# Nanobody variants against a Giardia intestinalis EVE domain-containing protein

Target, an EVE domain-containing protein from Giardia intestinalis: MFSTSDALDMGADTQLSGIRTDLINAMNAKPRYILKTNANMVSFKDILKASEQDGSYMYAGITKPADRVLVSRLQLHDQALLIHSAPARMAGAHAIVEVAGRPQAYFDLSLRRQAHRVPLRYIRTLQRVIPLKLLVQVGRELEIELFSEKRRLTIDQITEAQFMALLKLEESREEVDDEATKPSDSSSHSDINY

Starting binder, a nanobody (VHH): QLQLQESGPGLVKPSETLSLTCTVSGGSVTSGGYWWGWIRQPPGKGLEWIGDIFNGRYIIYNPSLENRVTISVDTSKNQFSLKLSSVTAADTAVYYCARSPLLGLSPNDFDVRGQGTLVTVSS

Backbone model:
């Protein structure tokens, strides 16, 4: 049986094959998350601006029981894909953010109930917005609970493989299928399906 | 039993468009959970990923080819196709169509591949 202590020998001069790297990655693997917001309430630009001005954005008012359980598990530097569910013009994945401090339970005076809050820090804007329809389609195939029809989560824990599969969509392009520019006169010989 | 079969001309003249079709049998090209795509192997070289399409609509292309490549789906025929424009001798290769799961870690993480078809670019 392979000993992890032998594989983790940090005698930095050893250029092993991929074995040492694989073991380090497995031991350092961290959960990934999806955070869903209504952009009219909290947008990626609000988080960016606060991150630049104050070092973090305090994401507050988390009251749903399932969300509070997930928030309680968050650790410093945990990363989330930030998606907006509304308004329609903002719908999709926009950014990567990270947890910037310990989540806190508190009594929210405006909601008059117990809530959680978590400081978030902006990491980066995606190269392009991943459309919400695409996220939902892929997320359901990946069995991501937040995208299921049966659960109304705003925060979800996902695997590294699921996170990377969603980030692959950042490179995708939707075929241009504008019915106003559809080649009805056969001026285009593109085989792109509608 | 899912099968993929490439078809198309084996000889293409320089500057013309290479056109291939992949016919899917034993499954549906609209099945969720999969990328449908093309890879190629030039003589004496490794596999090169060309591009993938998901749900007949969302496409990722190899950046080195993206200005010359088009991938499309014909759901009525259960087929997907490759067009590569302005070909040169460097495009001579065995071309494969392939299916890849969404959880793949790389563009070459396919789980089903066709037998391949040689396309030669020559005068």
């Amino acid at each position: 049986m392979f000993s992890t202590s032998d594989a983790l020998d940090m005698g930095a001069d050893t250029q092993l094959s991929g074995i040492r790297t694989d073991l380090i990655n497995a031991m350092n693997a961290k959960p990934r998350y999806i955070l869903k917001t209504n952009a009219n309430m909290v947008s990626f630009k609000d988080i960016l601006k606060a991150s630049e001005q104050d070092g973090s954005y305090m994401y507050a008012g988390i009251t749903k029981p399932a969300d509070r359980v997930l928030v309680s598990r968050l650790q410093l530097h945990d990363q989330a894909l930030l998606i907006h569910s509304a308004p329609a013009r903002m719908a999709g994945a926009h950014a990567i953010v990270e947890v910037a401090g310990r989540p806190q339970a508190y009594f929210d005076l405006s909601l008059r109930r117990q809530a959680h809050r978590v400081p978030l820090r902006y990491i980066r804007t995606l190269q392009r917005v991943i459309p919400l329809k695409l996220l939902v389609q892929v997320g359901r195939e990946l069995e991501i609970e937040l995208f299921s029809e049966k659960r109304r989560l705003t925060i979800d824990q996902i695997t590294e493989a699921q996170f990377m599969a969603l980030l692959k969509l950042e490179e995708s392009r939707e075929e241009v299928d504008d019915e106003a520019t559809k080649p009805s006169d056969s001026s285009s010989h593109s085989d792109i399906n509608y | 039993q899912l099968q993929l079969q490439e078809s198309g001309p084996g000889l293409v003249k320089p500057s013309e468009t290479l056109s291939l079709t992949c016919t899917v049998s034993g499954g549906s090209v609209t099945s969720g959970g999969y990328w449908w795509g093309w890879i190629r192997q030039p003589p004496g070289k490794g596999l090169e990923w060309i591009g993938d399409i998901f749900n007949g609509r969302y496409i990722i292309y190899n950046p080195s080819l993206e200005n010359r490549v088009t991938i499309s789906v014909d759901t009525s025929k259960n087929q997907f196709s490759l067009k590569l424009s302005s070909v040169t001798a460097a495009d001579t290769a065995v071309y494969y169509c392939a299916r890849s799961p969404l959880l793949g870690l790389s563009p070459n993480d396919f789980d089903v591949r066709g037998q391949g078809t040689l396309v030669t670019v020559s005068s």

The site comprises two helical stretches of the target, Leu134 to Leu142 and Ala161 to Glu171, and the following loop, Ser172 to Glu175. The helices mix aliphatic side chains with charged ones such as Glu141 and Lys168, while the loop offers charges and backbone hydrogen-bonding groups. All three CDRs of the starting binder meet the helices, and CDR2 also runs along the loop.

All structures and binding effects described here are computed predictions rather than measurements. Numbering is sequential along each chain and follows no antibody scheme. Each trial applies substitutions to the best binder so far, called the incumbent.

## 1. Trp35→Asp

The Trp35→Asp substitution is predicted to compromise affinity severely. In the starting design, Trp35 of CDR1 rests on target Lys168 and Leu169, whereas the variant cannot be placed reliably. Aspartate could in principle pair with the lysine, but that apparently does not replace a broad ring covering nonpolar atoms.

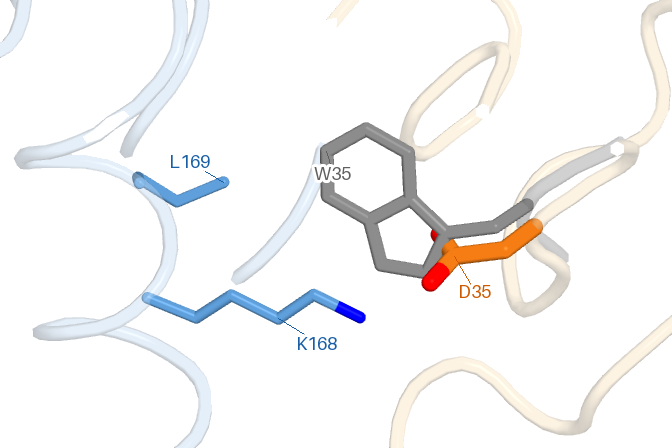
Trp35→Asp laid onto the earlier pose, with the old side chain gray, the new one orange, and target Lys168 and Leu169 blue. The close-ups each come from a single predicted structure, whose polar contacts are dashed; the text follows the consensus of the predictions, so the two can differ.

## 2. Leu102→Ala

Against the target, the Leu102→Ala variant is expected to perform worse than the incumbent. Leu102 of CDR3 lies against target Val138, Glu141 and Leu142. No dependable pose emerges with alanine, whose single methyl group is probably too short to cover this patch.

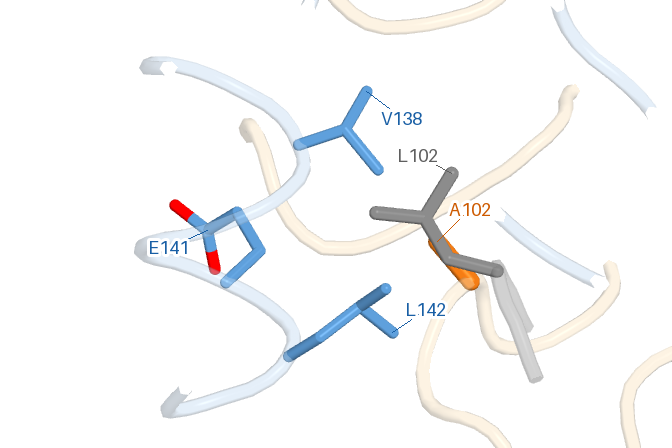
Leu102→Ala laid onto the earlier pose, beside target Val138, Glu141 and Leu142.

## 3. Gly33→Leu + Asn55→Tyr

If Gly33→Leu + Asn55→Tyr is applied, predicted binding goes down. The backbone of Gly33 in CDR1 hydrogen-bonds to target Glu141, and Asn55 in CDR2 hydrogen-bonds to target Gln137. The variant's placement is uncertain. Added bulk may disturb these polar contacts, but the effects of the two substitutions cannot be separated.

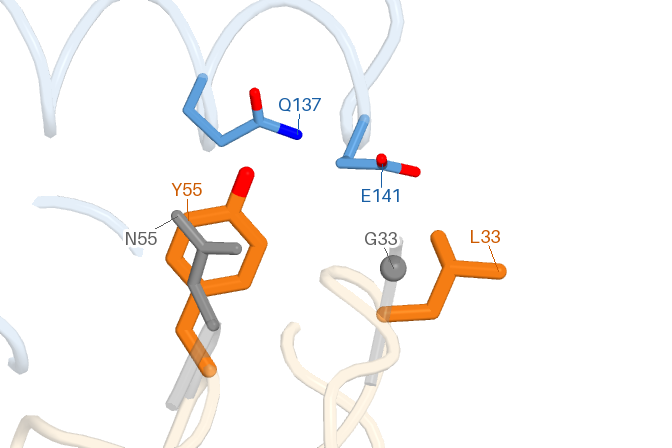
Gly33→Leu + Asn55→Tyr, with target Gln137 and Glu141.

## 4. Ile59→Val

The Ile59→Val substitution greatly boosts predicted affinity, and the variant becomes the incumbent. Either residue at this CDR2 position forms a backbone-to-backbone hydrogen bond with target Arg173 and leans on target Glu175. Valine keeps the β-branching that suits an extended strand, with one carbon fewer. The pose shifts, but the unchanged contacts do not explain so large a gain.

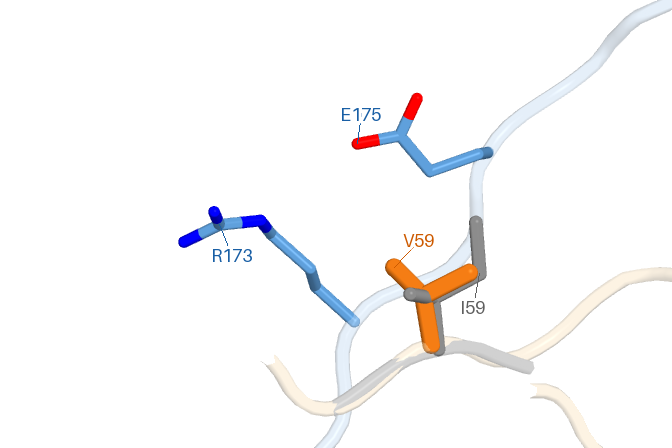
Ile59→Val near target Arg173 and Glu175, with the old binder laid onto the new pose.

## 5. Ile60→Val

The Ile60→Val variant is predicted to perform far worse than the incumbent. Ile60 of CDR2 sits against target Lys168, Glu171 and Ser172, where the helix gives way to the loop. Valine retains the last two contacts but loses Lys168, and the binder moves. Isoleucine's extra carbon seems to be needed to fill this junction.

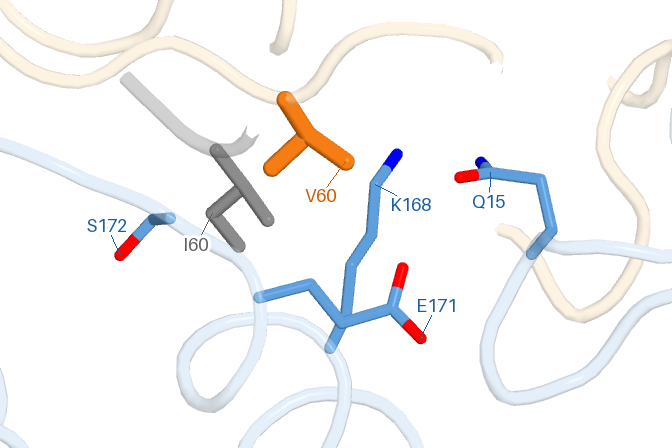
Ile60→Val, with target Gln15, Lys168, Glu171 and Ser172.

## 6. Phe54→Tyr

With Phe54→Tyr applied, modelled binding goes up, and the substitution is carried forward. In the incumbent, Phe54 of CDR2 contacts target Leu134 and Val138. In an adjusted pose, tyrosine keeps both, extends to target Gln137 and Glu141, and hydrogen-bonds to Glu141. The gain plausibly comes from preserving the ring on the nonpolar patch while adding a hydroxyl at its polar edge.

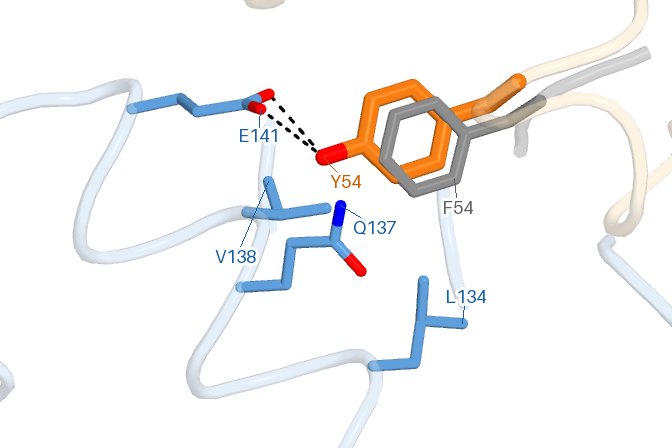
Phe54→Tyr, with target Leu134, Gln137, Val138 and Glu141.

## 7. Ile60→Phe

The Ile60→Phe substitution sharply compromises computed affinity. Isoleucine fits against target Lys168, Glu171 and Ser172, but phenylalanine yields no trustworthy arrangement of the complex. Since smaller valine also loses ground, shape appears to matter here beyond hydrophobicity alone.

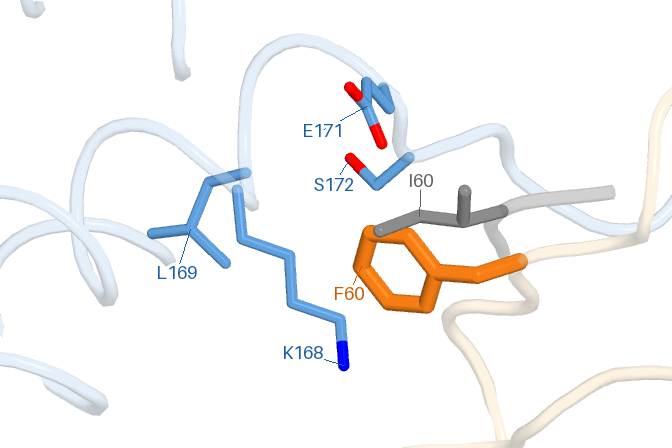
Ile60→Phe, with target Lys168, Leu169, Glu171 and Ser172.

## 8. Ile60→Glu

Against the target, the Ile60→Glu variant is expected to fare far worse than the incumbent. Its pose is unresolved, so there is no support for a salt bridge to nearby target Lys168. Glutamate probably forfeits isoleucine's nonpolar fit, and may also be repelled by target Glu171.

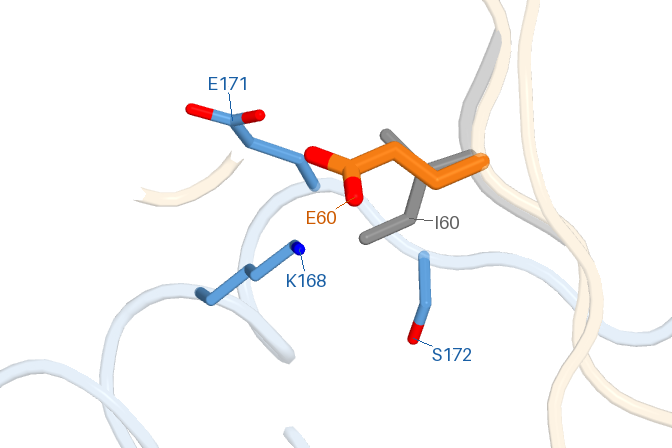
Ile60→Glu laid onto the earlier pose, beside target Lys168, Glu171 and Ser172.

## 9. Gly32→Lys

If Gly32→Lys is applied, predicted binding stays about flat, and the incumbent is retained. Gly32 of CDR1 only grazes target Glu141. Lysine lies against that residue in a shifted pose, but forms no salt bridge despite the opposite charges. The added contact may be offset by the cost of restraining a flexible side chain.

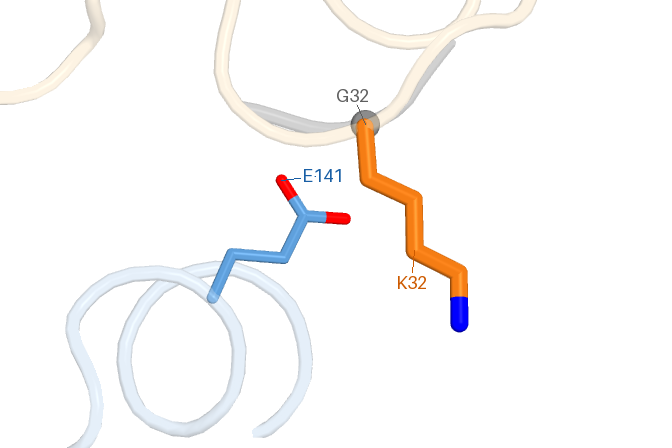
Gly32→Lys near target Glu141, with the old binder laid onto the new pose.

## 10. Val59→Tyr + Ile60→Thr

The Val59→Tyr + Ile60→Thr pair is predicted to compromise affinity. Tyr59 preserves the backbone bond to target Arg173 and the contact with Glu175, and now also rests on Arg173. Thr60, like valine, keeps target Glu171 and Ser172 but loses Lys168. As the pose changes, target Arg173 loses its contact with binder Tyr61 and its salt bridge with framework Glu66. The shorter residue at 60 is a plausible cause, although this trial does not isolate it.

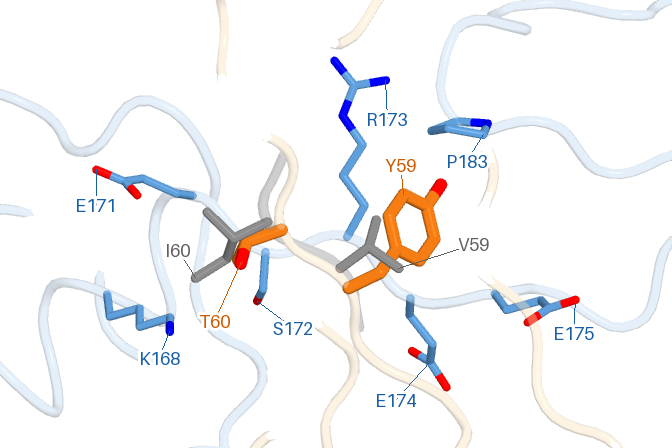
Val59→Tyr + Ile60→Thr near target Lys168 and Glu171 to Glu175, with the old binder laid onto the new pose.

## 11. Tyr58→Glu + Leu102→Val

The Tyr58→Glu + Leu102→Val variant is modelled as performing far worse than the incumbent. Beforehand, Tyr58 of CDR2 spans target Leu134 and Glu174, and Leu102 meets target Glu141 and Leu142. Afterwards, both positions face another part of the target: Glu58 forms a salt bridge with its Arg32, and Val102 merely brushes its Asn28. An acid beside target Glu174 and a shorter CDR3 side chain could each disfavor the original placement.

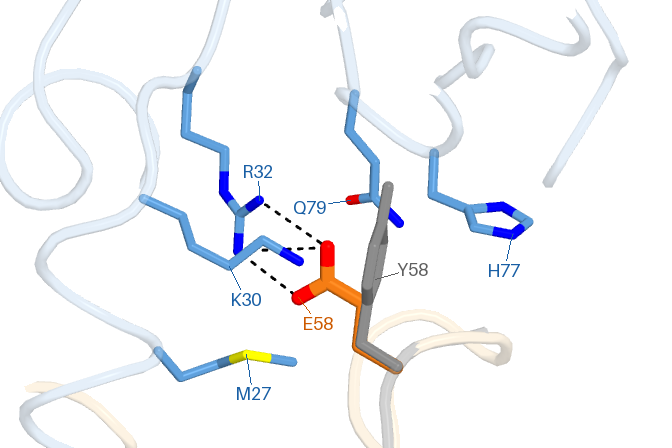
Tyr58→Glu near target Met27, Lys30, Arg32, His77 and Gln79, with the old binder laid onto the new pose.

## 12. Tyr61→His

When Tyr61→His is applied, binding is expected to go down. Tyr61 of CDR2 lies against target Arg173, which histidine scarcely reaches. The binder shifts, and its Glu66 loses the salt bridge to the same arginine. The larger ring may therefore help hold Arg173 in position for that pairing.

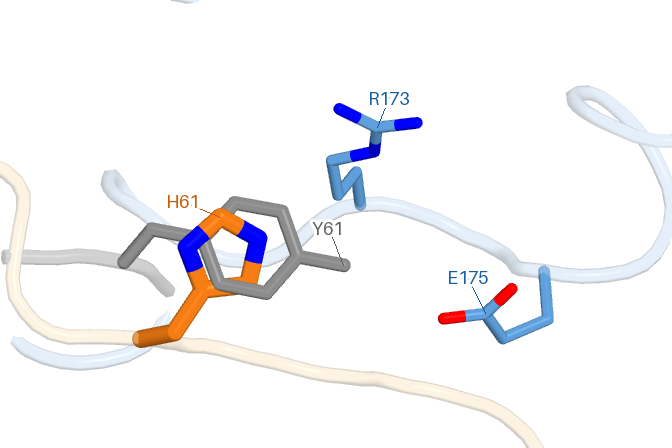
Tyr61→His, with target Arg173 and Glu175.

## 13. Trp35→Phe

The Trp35→Phe substitution heavily compromises predicted affinity. Tryptophan covers target Lys168 and Leu169, while the phenylalanine variant has no well-defined pose. Together with the aspartate result, this suggests that the site needs the size and shape of the indole, and that aromatic character alone is insufficient.

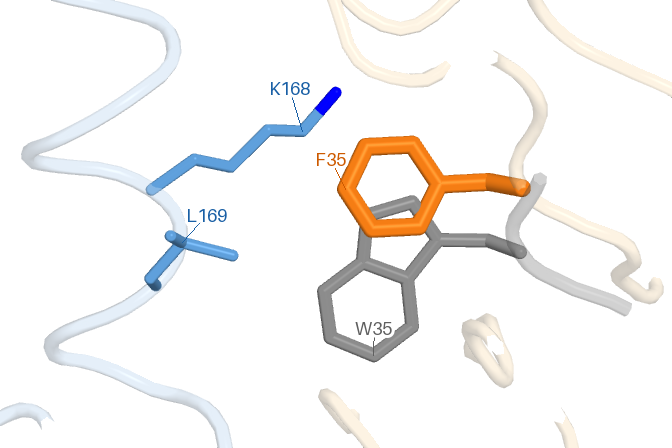
Trp35→Phe, with target Lys168 and Leu169.

## 14. Gly104→Ala + Asn108→Leu

The Gly104→Ala + Asn108→Leu variant is predicted to perform better than the incumbent and replaces it. Neither CDR3 position touches the target consistently, before or after, so contacts do not account for the gain. An effect on loop conformation is possible, as alanine restricts the backbone more than glycine does, but neither substitution can be credited alone.

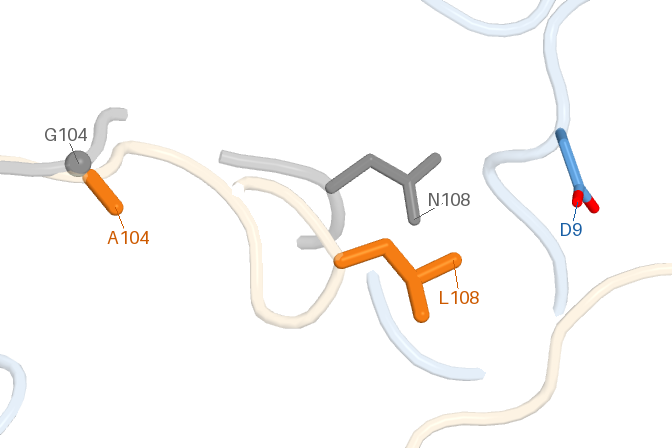
Gly104→Ala + Asn108→Leu and target Asp9, with the old binder laid onto the new pose.

## 15. Trp35→Pro + Arg57→Lys

If Trp35→Pro + Arg57→Lys is applied, computed binding falls steeply. In CDR2, Lys57 reproduces arginine's packing and salt bridge with target Glu174 and its backbone bond with Glu175. Pro35 gives up target Lys168 and Leu169 and makes no persistent contact.

In the altered pose, binder Tyr34 gains packing and a hydrogen bond with target Glu141, and binder Tyr54 trades target Gln137 for Leu169. Binder Gly33 loses its hydrogen bond to Glu141, and binder Asp52 its salt bridge to Lys168. Given the other results at position 35, removal of the indole is the likelier cause, though Lys57 is not tested alone.

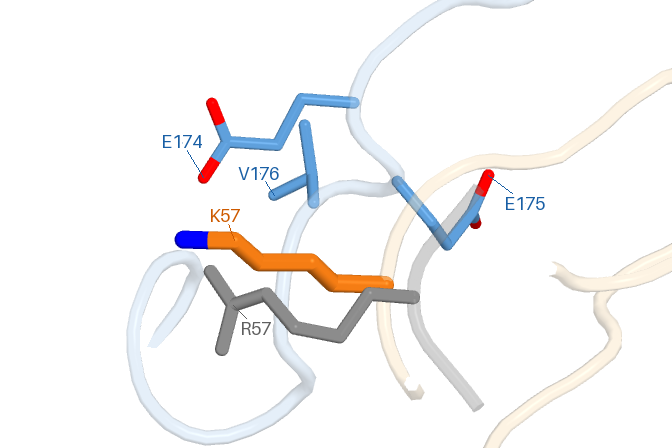
Arg57→Lys, with target Glu174, Glu175 and Val176.

## Final design and preferences of the target

The best design overall is the trial 14 variant: QLQLQESGPGLVKPSETLSLTCTVSGGSVTSGGYWWGWIRQPPGKGLEWIGDIYNGRYVIYNPSLENRVTISVDTSKNQFSLKLSSVTAADTAVYYCARSPLLALSPLDFDVRGQGTLVTVSS

It carries Phe54→Tyr + Ile59→Val + Gly104→Ala + Asn108→Leu and is predicted to bind far better than the start, with a confidently modelled interface.

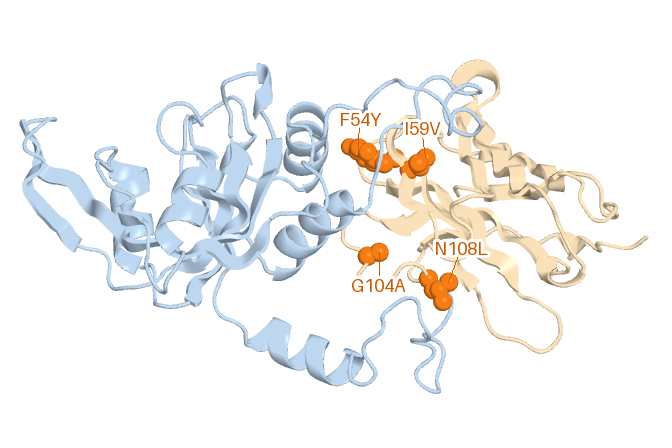
The final complex, with the target pale blue, the binder pale orange, and side chains that differ from the start as orange spheres.

Around target Lys168, the predictions favor closely fitted nonpolar side chains: tryptophan at binder position 35 and isoleucine at 60, alongside the salt bridge from Asp52. On the other helical stretch, they favor tyrosine at 54, which combines packing with a hydrogen bond to target Glu141, and leucine at 102. Binder Leu103, never varied, bridges both stretches.

Along the target loop, the favored binder pairs its backbone through positions 57 and 59, with a positive charge at 57 facing target Glu174 and valine preferred to isoleucine at 59. It retains Tyr58 between target Leu134 and Glu174, and Tyr61 and Glu66 on target Arg173. Binder Ala104 and Leu108 are favored as a pair, without steady target contact.

The predictions argue against shrinking binder residues 35, 61 or 102, against a smaller, bulkier or charged residue at 60, and against adding bulk at 33 and 55 together. They also give no reward for the charges introduced at 32, 35 and 60, even though an opposite charge lies nearby on the target.